The target was the calponin-homology domain of Saccharomyces cerevisiae fimbrin: DMSDSQILKWAQDQVTKGGKNSTIRSFKDQALSNAHFLLDVLNGIAPGYVDYDLVTPGNTEEERYANARLAISIARKLGALIWLVPEDINEVRARLIITFIASLMTLNK

The starting binder was an antibody Fv: VH: QVQLQQSGPRLVRPSQTLSLTCAISGDSITSSDVKWSWIRQSPSRGLEWLGRTYYNGRWINDYAVSVKSRITVNPDTSRNQFTLQLNSVTPEDTALYYCARKVSSYTVRYFDYWGQGTLVTVSS VL: QSALTQPASVSGSPGQSITISCTGTSSDVEILGLVTWYQQHPDKAPKVLLYYVSSRASGVSSRFSGSKSGNTASLTISGLQAEDQADYHCSSRLEDGQRVFGGGTKLTVL

Structure prediction before any mutation:
Amino acid sequence: DMSDSQILKWAQDQVTKGGKNSTIRSFKDQALSNAHFLLDVLNGIAPGYVDYDLVTPGNTEEERYANARLAISIARKLGALIWLVPEDINEVRARLIITFIASLMTLNK
Amino acid sequence: QVQLQQSGPRLVRPSQTLSLTCAISGDSITSSDVKWSWIRQSPSRGLEWLGRTYYNGRWINDYAVSVKSRITVNPDTSRNQFTLQLNSVTPEDTALYYCARKVSSYTVRYFDYWGQGTLVTVSS
Amino acid sequence: QSALTQPASVSGSPGQSITISCTGTSSDVEILGLVTWYQQHPDKAPKVLLYYVSSRASGVSSRFSGSKSGNTASLTISGLQAEDQADYHCSSRLEDGQRVFGGGTKLTVL
Repeated sequence: DMSDSQILKWAQDQVTKGGKNSTIRSFKDQALSNAHFLLDVLNGIAPGYVDYDLVTPGNTEEERYANARLAISIARKLGALIWLVPEDINEVRARLIITFIASLMTLNK
Repeated sequence: QVQLQQSGPRLVRPSQTLSLTCAISGDSITSSDVKWSWIRQSPSRGLEWLGRTYYNGRWINDYAVSVKSRITVNPDTSRNQFTLQLNSVTPEDTALYYCARKVSSYTVRYFDYWGQGTLVTVSS
Repeated sequence: QSALTQPASVSGSPGQSITISCTGTSSDVEILGLVTWYQQHPDKAPKVLLYYVSSRASGVSSRFSGSKSGNTASLTISGLQAEDQADYHCSSRLEDGQRVFGGGTKLTVL
């Protein structure tokens, strides 16, 4: 069993491993809404799977939705079991985001 | 300051391979958040993206559908350069060829540095 | 044959505003949020003006502005000057990730 803080540290370590520097203070952090942090986690897990040309700035609801959809799509391609929809990321549904990251941890070898 | 210097032949015969080189100074070919592309320009087709190479924990290549069967873009980290090889050329491949760096991040996304251009003629 | 359609030419007089359009040719195009505009003077490589539809690149005059409506992005040049005479290219990507340019627009300053 891992605490929320241990999951957060693991996610941050993946961001750093991928050469990115995004951070969040908690899984309630509104910075999660545009999915940039989650995409950076995926980039650390599987280099080359995130094409940043497809990532939007997240300045509009449509742009944030597209990023969240992309993150879910990549996670599924990597074999993660996905229990949320893009809106859950955009609305920063913390427990669902934690579950999403936990499923990404099962891909870690 | 980043500079892209192109080299390669200006005349290629039909059915042969077009080969161009782009040498990078002021940046590393493995730099994060950038991608290295070949783009050509002709009066009939305008600007046409051909393909790219970039490093993101591994080397990734992407090619335009129109040339995918004939193109290779290769990085050379020891010389800090990348090459274009376009096989089986025809006169339709006559164009001004550019290499370019694309910045691709959350906040910036465009080709910010271009080589000087190489006019390649495909003719017998 | 490009997925992005631009008028072949536009013209305007000094001091006027002109608009160059860039329209996606496919029915389901995500290109409009990621449109980039380049200016190209004769014998020079293209130089970026705007990206993400309306964001100006560093050092680009506020006379250059961008917008989109439906399936069309627009570049507007206000206070037209002689040095604005150039070719203008829009660029984006298709849904499959392919990078595309419009056919280009020649701007003549009268």

The site centred on the target's Asp51 to Pro57, where the acidic Asp51 and Asp53 sat beside Tyr52, Leu54 and Val55. At the start, VH Lys35, VH Arg52, VH Lys102 and VL Arg99 all formed salt bridges to Asp53. Here, binder residues always carry VH or VL, unprefixed residues belong to the target, and numbering runs sequentially along each chain. Every structure and binding effect was computed, not measured. Each candidate was built from the reference, the best design up to that point, and compared with it.

The first candidate, VH Y106S in CDR-H3, was predicted to weaken binding, though with some doubt. The tyrosine had rested against His36, Tyr52 and Val55 while hydrogen bonding to Asp40, whereas the serine could not be placed reliably. Serine kept a hydroxyl, but presumably lacked the ring's reach and surface.

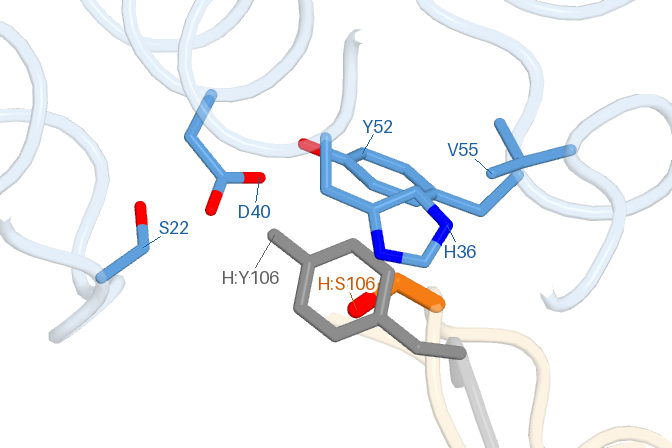
VH Y106S is shown with the target's His36, Asp40, Tyr52 and Val55, with the old side chain gray, the new one orange and target residues blue. Each close-up shows one of several predicted models, with close polar atoms joined by dashes; only those that persist from model to model count as bonds in the text.

Next came VL L34R in CDR-L1, which was expected to be a weaker binder. The leucine had only grazed Asp53, and the arginine's position was uncertain, so the contacts offered little explanation. A nearby acid was evidently no guarantee that a positive charge would help.

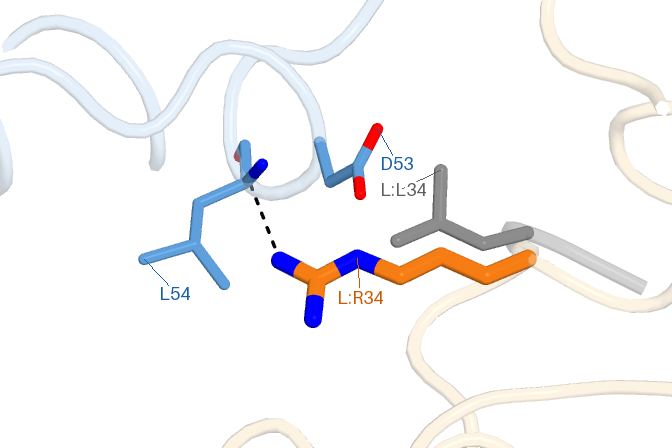
VL L34R appears beside the target's Asp53 and Leu54.

In CDR-L3, VL R93Y was predicted to strengthen binding and became the reference. The arginine had lain against Leu54; the tyrosine covered both Leu54 and Asp53. Elsewhere, VL Leu34 settled against Leu54 and Thr56, and VH Ser104 gained a hydrogen bond to the Tyr52 backbone. An uncharged neighbour may have suited the hydrophobic Leu54 better.

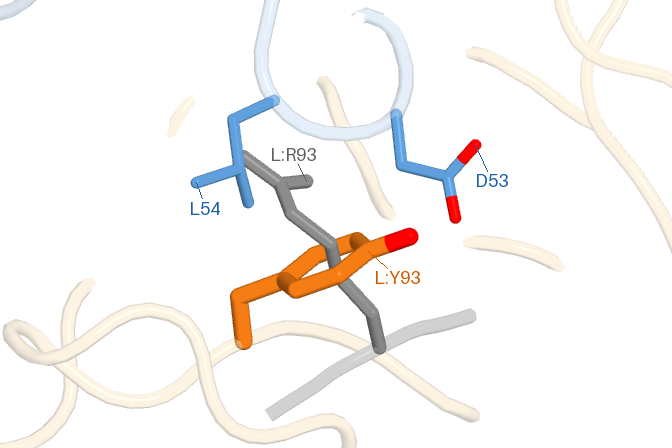
VL R93Y is drawn with the target's Asp53 and Leu54.

In the same loop, VL G97K was predicted to leave binding about the same, so the reference stood. The glycine had brushed Leu54, while the lysine found no lasting partner. The bond from VH Ser104 to Tyr52 disappeared at no apparent cost.

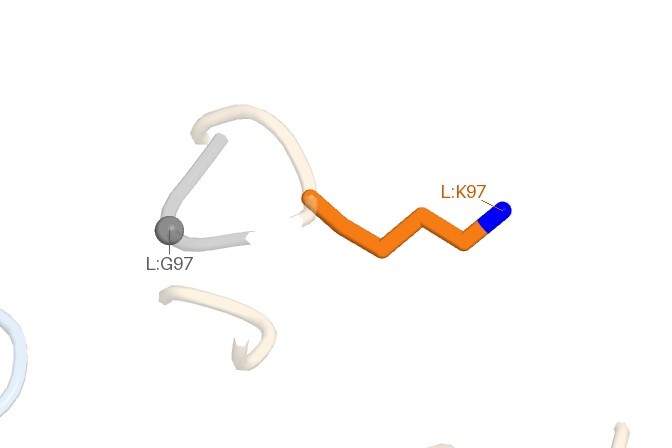
VL G97K is shown with the old binder laid onto the new pose.

The CDR-H3 substitution VH S104Q was predicted to be harmless, but offered no gain and was set aside. The serine had hydrogen bonded to the Asp53 side chain and the backbone of Tyr52 and Asp53. Glutamine kept the Tyr52 bond and leaned on both residues, while VL Leu34 lost Thr56. The new packing may have offset those losses.

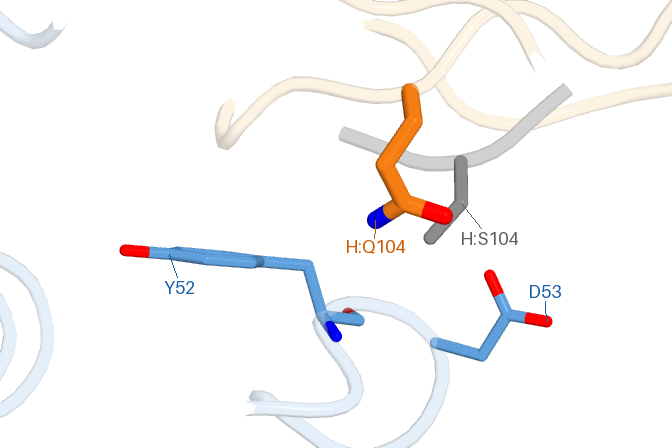
VH S104Q appears with the target's Tyr52 and Asp53.

With VH D33Q in CDR-H1, predicted binding hardly moved, and the reference stayed. The aspartate's salt bridge to Lys20 vanished, as did the bond from VH Ser104 to Tyr52, and glutamine made no stable contact. That bridge was perhaps worth little, as is common when water competes for the charges.

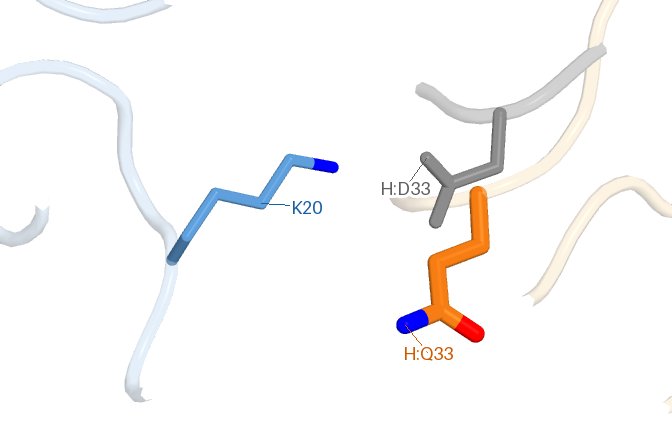
VH D33Q is shown near the target's Lys20.

A candidate pairing VH K102Y in CDR-H3 with VL G97D in CDR-L3 was expected to be a far weaker binder. The lysine had packed against Asp53 and paired with its charge, and the glycine had just reached Leu54. Neither replacement could be positioned with confidence. Both made the binder more negative near an acidic site, a plausible penalty, but this comparison could not divide the blame.

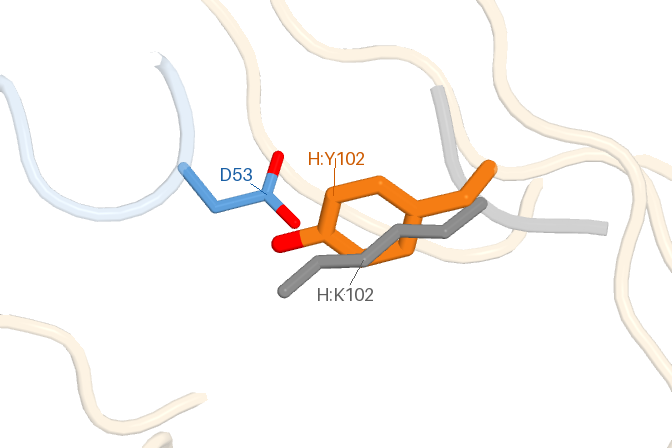
VH K102Y is drawn with the target's Asp53.

VH R109K, in CDR-H3, was predicted to be helpful and was carried forward. The arginine had hydrogen bonded to the Asp53 backbone. Lysine still lay against Asp53 but bonded to the backbone of Tyr52 and Val55, and VL Leu32 gained contact with Glu62. With the charge unchanged, the smaller tip may simply have fitted better.

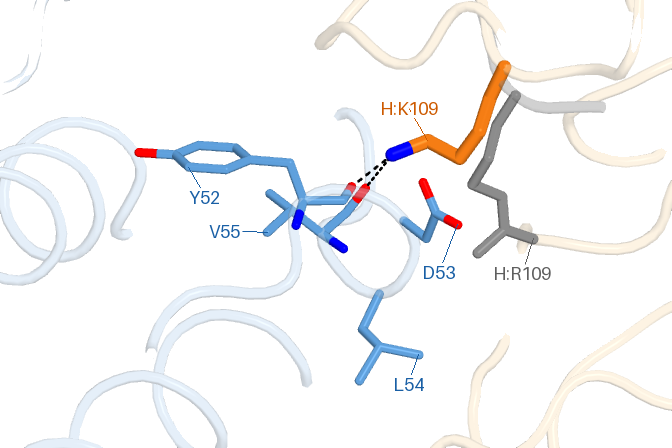
VH R109K appears with the target's Tyr52, Asp53, Leu54 and Val55.

Combining VH K109N with VL G33L in CDR-L1 was predicted to strengthen binding, and both entered the reference. Asparagine traded the lysine's contacts for a hydrogen bond to the Asp53 backbone. Where the glycine had skimmed Glu63, leucine lay across Thr56, Glu62 and Glu63, whose carbon atoms could offer packing surface. VL Tyr93 also gained a hydrogen bond to Asp53, while VL Leu32 left Glu62. Either substitution, or both, could have supplied the gain.

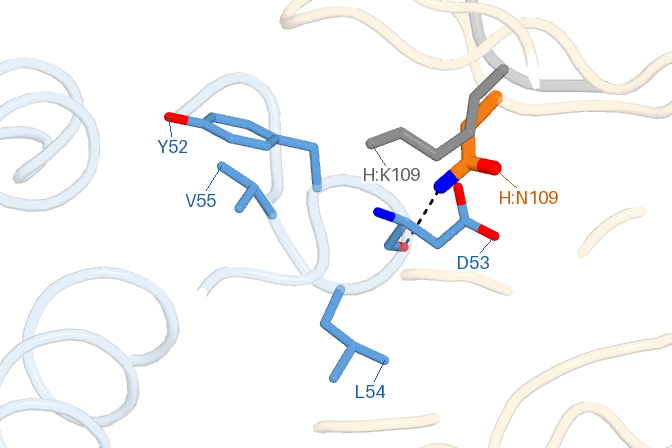
VH K109N is shown along the target's Tyr52 to Val55.

In CDR-L1, VL V29K was predicted to make no real difference and was not kept. The valine had scarcely met Glu62, and the lysine, despite its complementary charge, formed no persistent contact.

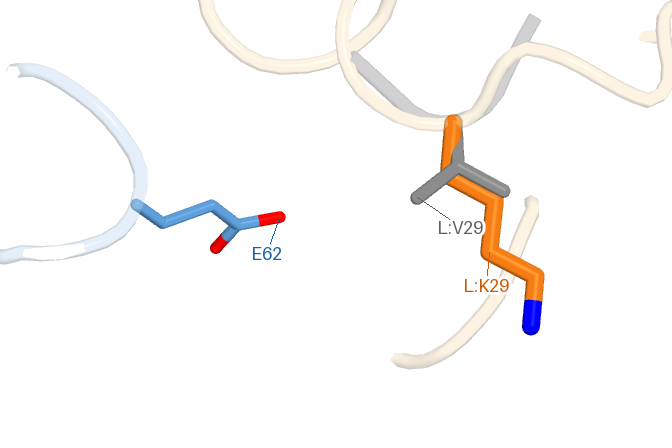
VL V29K is drawn near the target's Glu62.

The candidate carrying VL Y52F in CDR-L2 and VL R99L in CDR-L3 was expected to be a stronger binder and became the reference. Phenylalanine kept the ring against Pro57 but gave up the tyrosine's hydrogen bond to the Val55 backbone. VL Arg99 by then only grazed Asp53, as did the leucine replacing it, and VH Tyr106 gained packing against Asp40. Removing a poorly paired charge may have helped, although neither substitution was tested alone.

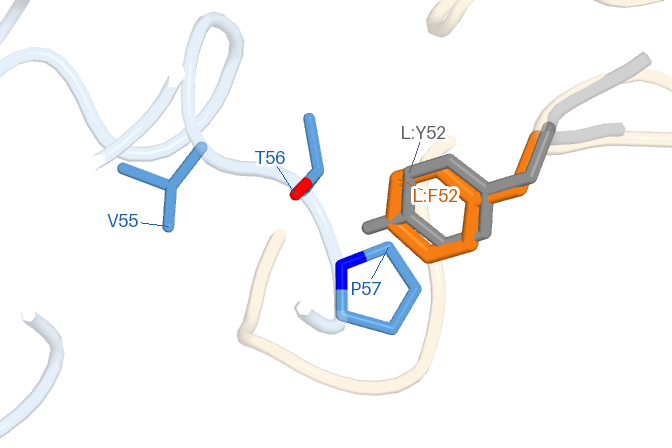
VL Y52F appears with the target's Val55, Thr56 and Pro57.

Within CDR-H3, VH S105I together with VH N109Y was predicted to weaken binding greatly. The serine had lightly touched Tyr52 and Val55, while isoleucine held no steady contact. Tyrosine kept the asparagine's backbone bond and added packing against Asp53. VH Ser104 gained backbone bonds, but VH Tyr106 lost its bond to the His36 backbone and its packing against Asp40. Added bulk at either position may have disturbed the loop.

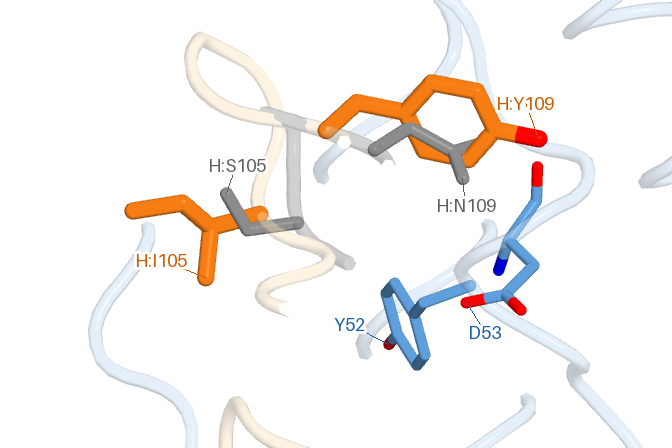
VH N109Y and VH S105I are shown with the target's Tyr52 and Asp53.

Pairing VH S104N in CDR-H3 with VL Y93N in CDR-L3 was predicted to be harmless, without displacing the reference. VH Asn104 exchanged the serine's Asp53 contacts for packing and a backbone bond at Tyr52. VL Asn93 still touched Asp53 but lost the tyrosine's hydrogen bond and its contact with Leu54. Unless the substitutions offset each other, the ring was dispensable.

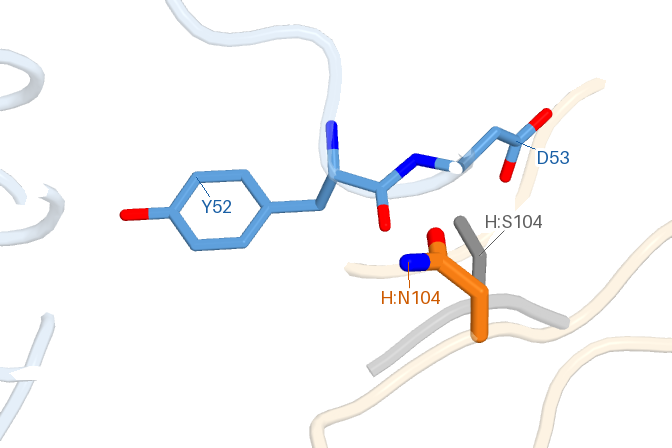
VH S104N is drawn with the target's Tyr52 and Asp53.

VL L33I in CDR-L1 with VL Y93A in CDR-L3 was expected to bind about as well as the reference, which was retained. Isoleucine kept Thr56 and Glu62 but lost Glu63, and alanine kept only the packing against Asp53. This suggested that the earlier predicted gain at VL position 93 owed more to removing arginine than to adding tyrosine.

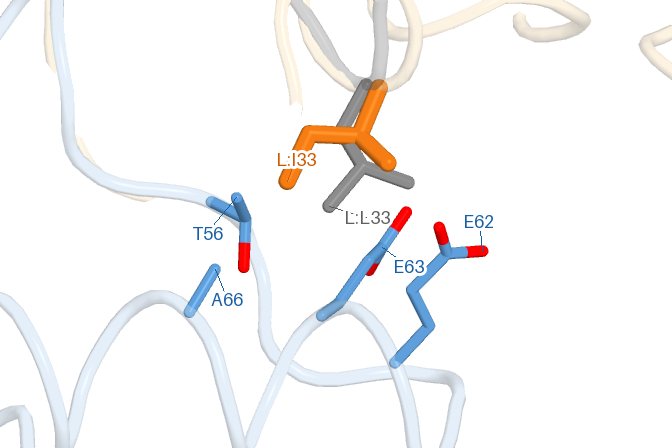
VL L33I appears with the target's Thr56, Glu62, Glu63 and Ala66.

The CDR-L1 substitution VL E30W was predicted to be roughly neutral and was not adopted. The glutamate had rested on Ala66 and Arg69, forming a salt bridge with the latter, while tryptophan made no lasting contact. That charge pair apparently contributed little.

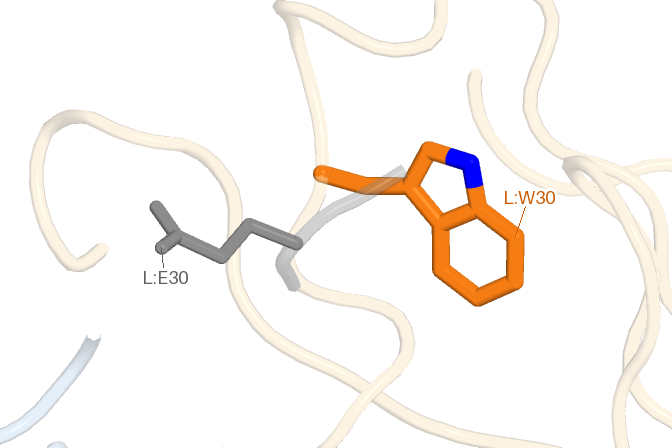
VL E30W is shown with the old binder superimposed on the new pose.

On its own, VH K102Y in CDR-H3 was predicted to be very harmful. Tyrosine still lay against Asp53, but the salt bridge was gone. VH Ser104 swapped its packing on Asp53 for backbone bonds to Tyr52 and Asp53, without making up the loss. The lysine's charge therefore seemed important, and this substitution could have accounted for the earlier result with VL G97D.

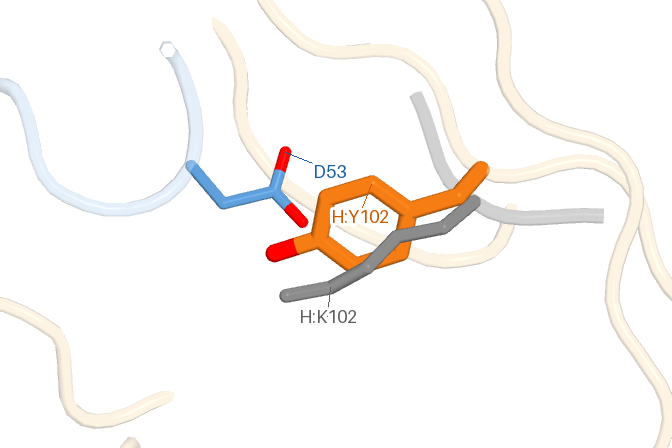
VH K102Y appears beside the target's Asp53.

The best design overall carried VH R109N with VL G33L, Y52F, R93Y and R99L, and was expected to be a far stronger binder than the start: VH: QVQLQQSGPRLVRPSQTLSLTCAISGDSITSSDVKWSWIRQSPSRGLEWLGRTYYNGRWINDYAVSVKSRITVNPDTSRNQFTLQLNSVTPEDTALYYCARKVSSYTVNYFDYWGQGTLVTVSS VL: QSALTQPASVSGSPGQSITISCTGTSSDVEILLLVTWYQQHPDKAPKVLLYFVSSRASGVSSRFSGSKSGNTASLTISGLQAEDQADYHCSSYLEDGQLVFGGGTKLTVL

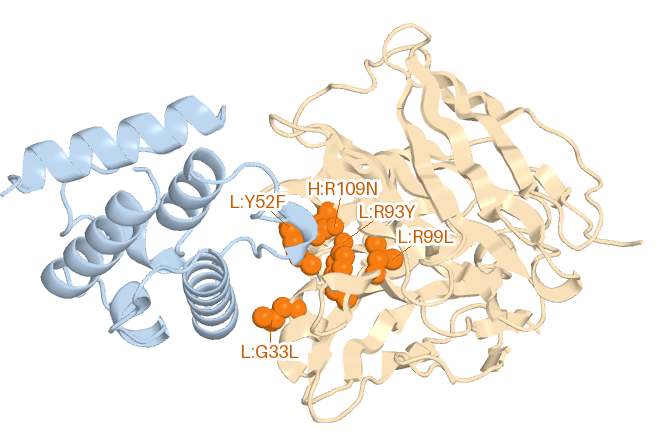
The whole final complex is shown with the target pale blue, the binder pale orange and the side chains that differ from the start as orange spheres.

So what did this target want? The predictions favored well-placed positive charge at its acidic centre, most clearly VH Lys102 against Asp53. VH Lys35 and VH Arg52 bridged Asp51 and Asp53 too, though neither was varied. Beside that centre, they probably favored the ring and hydroxyl of VH Tyr106, spanning His36, Asp40, Tyr52 and Val55. The preferred combinations put a compact hydrogen-bonding side chain at VH 109, a branched hydrophobic one at VL 33, an aromatic ring at VL 52 against Pro57, and uncharged residues at VL 93 and VL 99. The salt bridges to Lys20 and Arg69 each appeared optional. The predictions argued against replacing VH Lys102 with a neutral ring, putting arginine at VL 34, enlarging VH 105 and VH 109 together and, less certainly, shrinking VH Tyr106.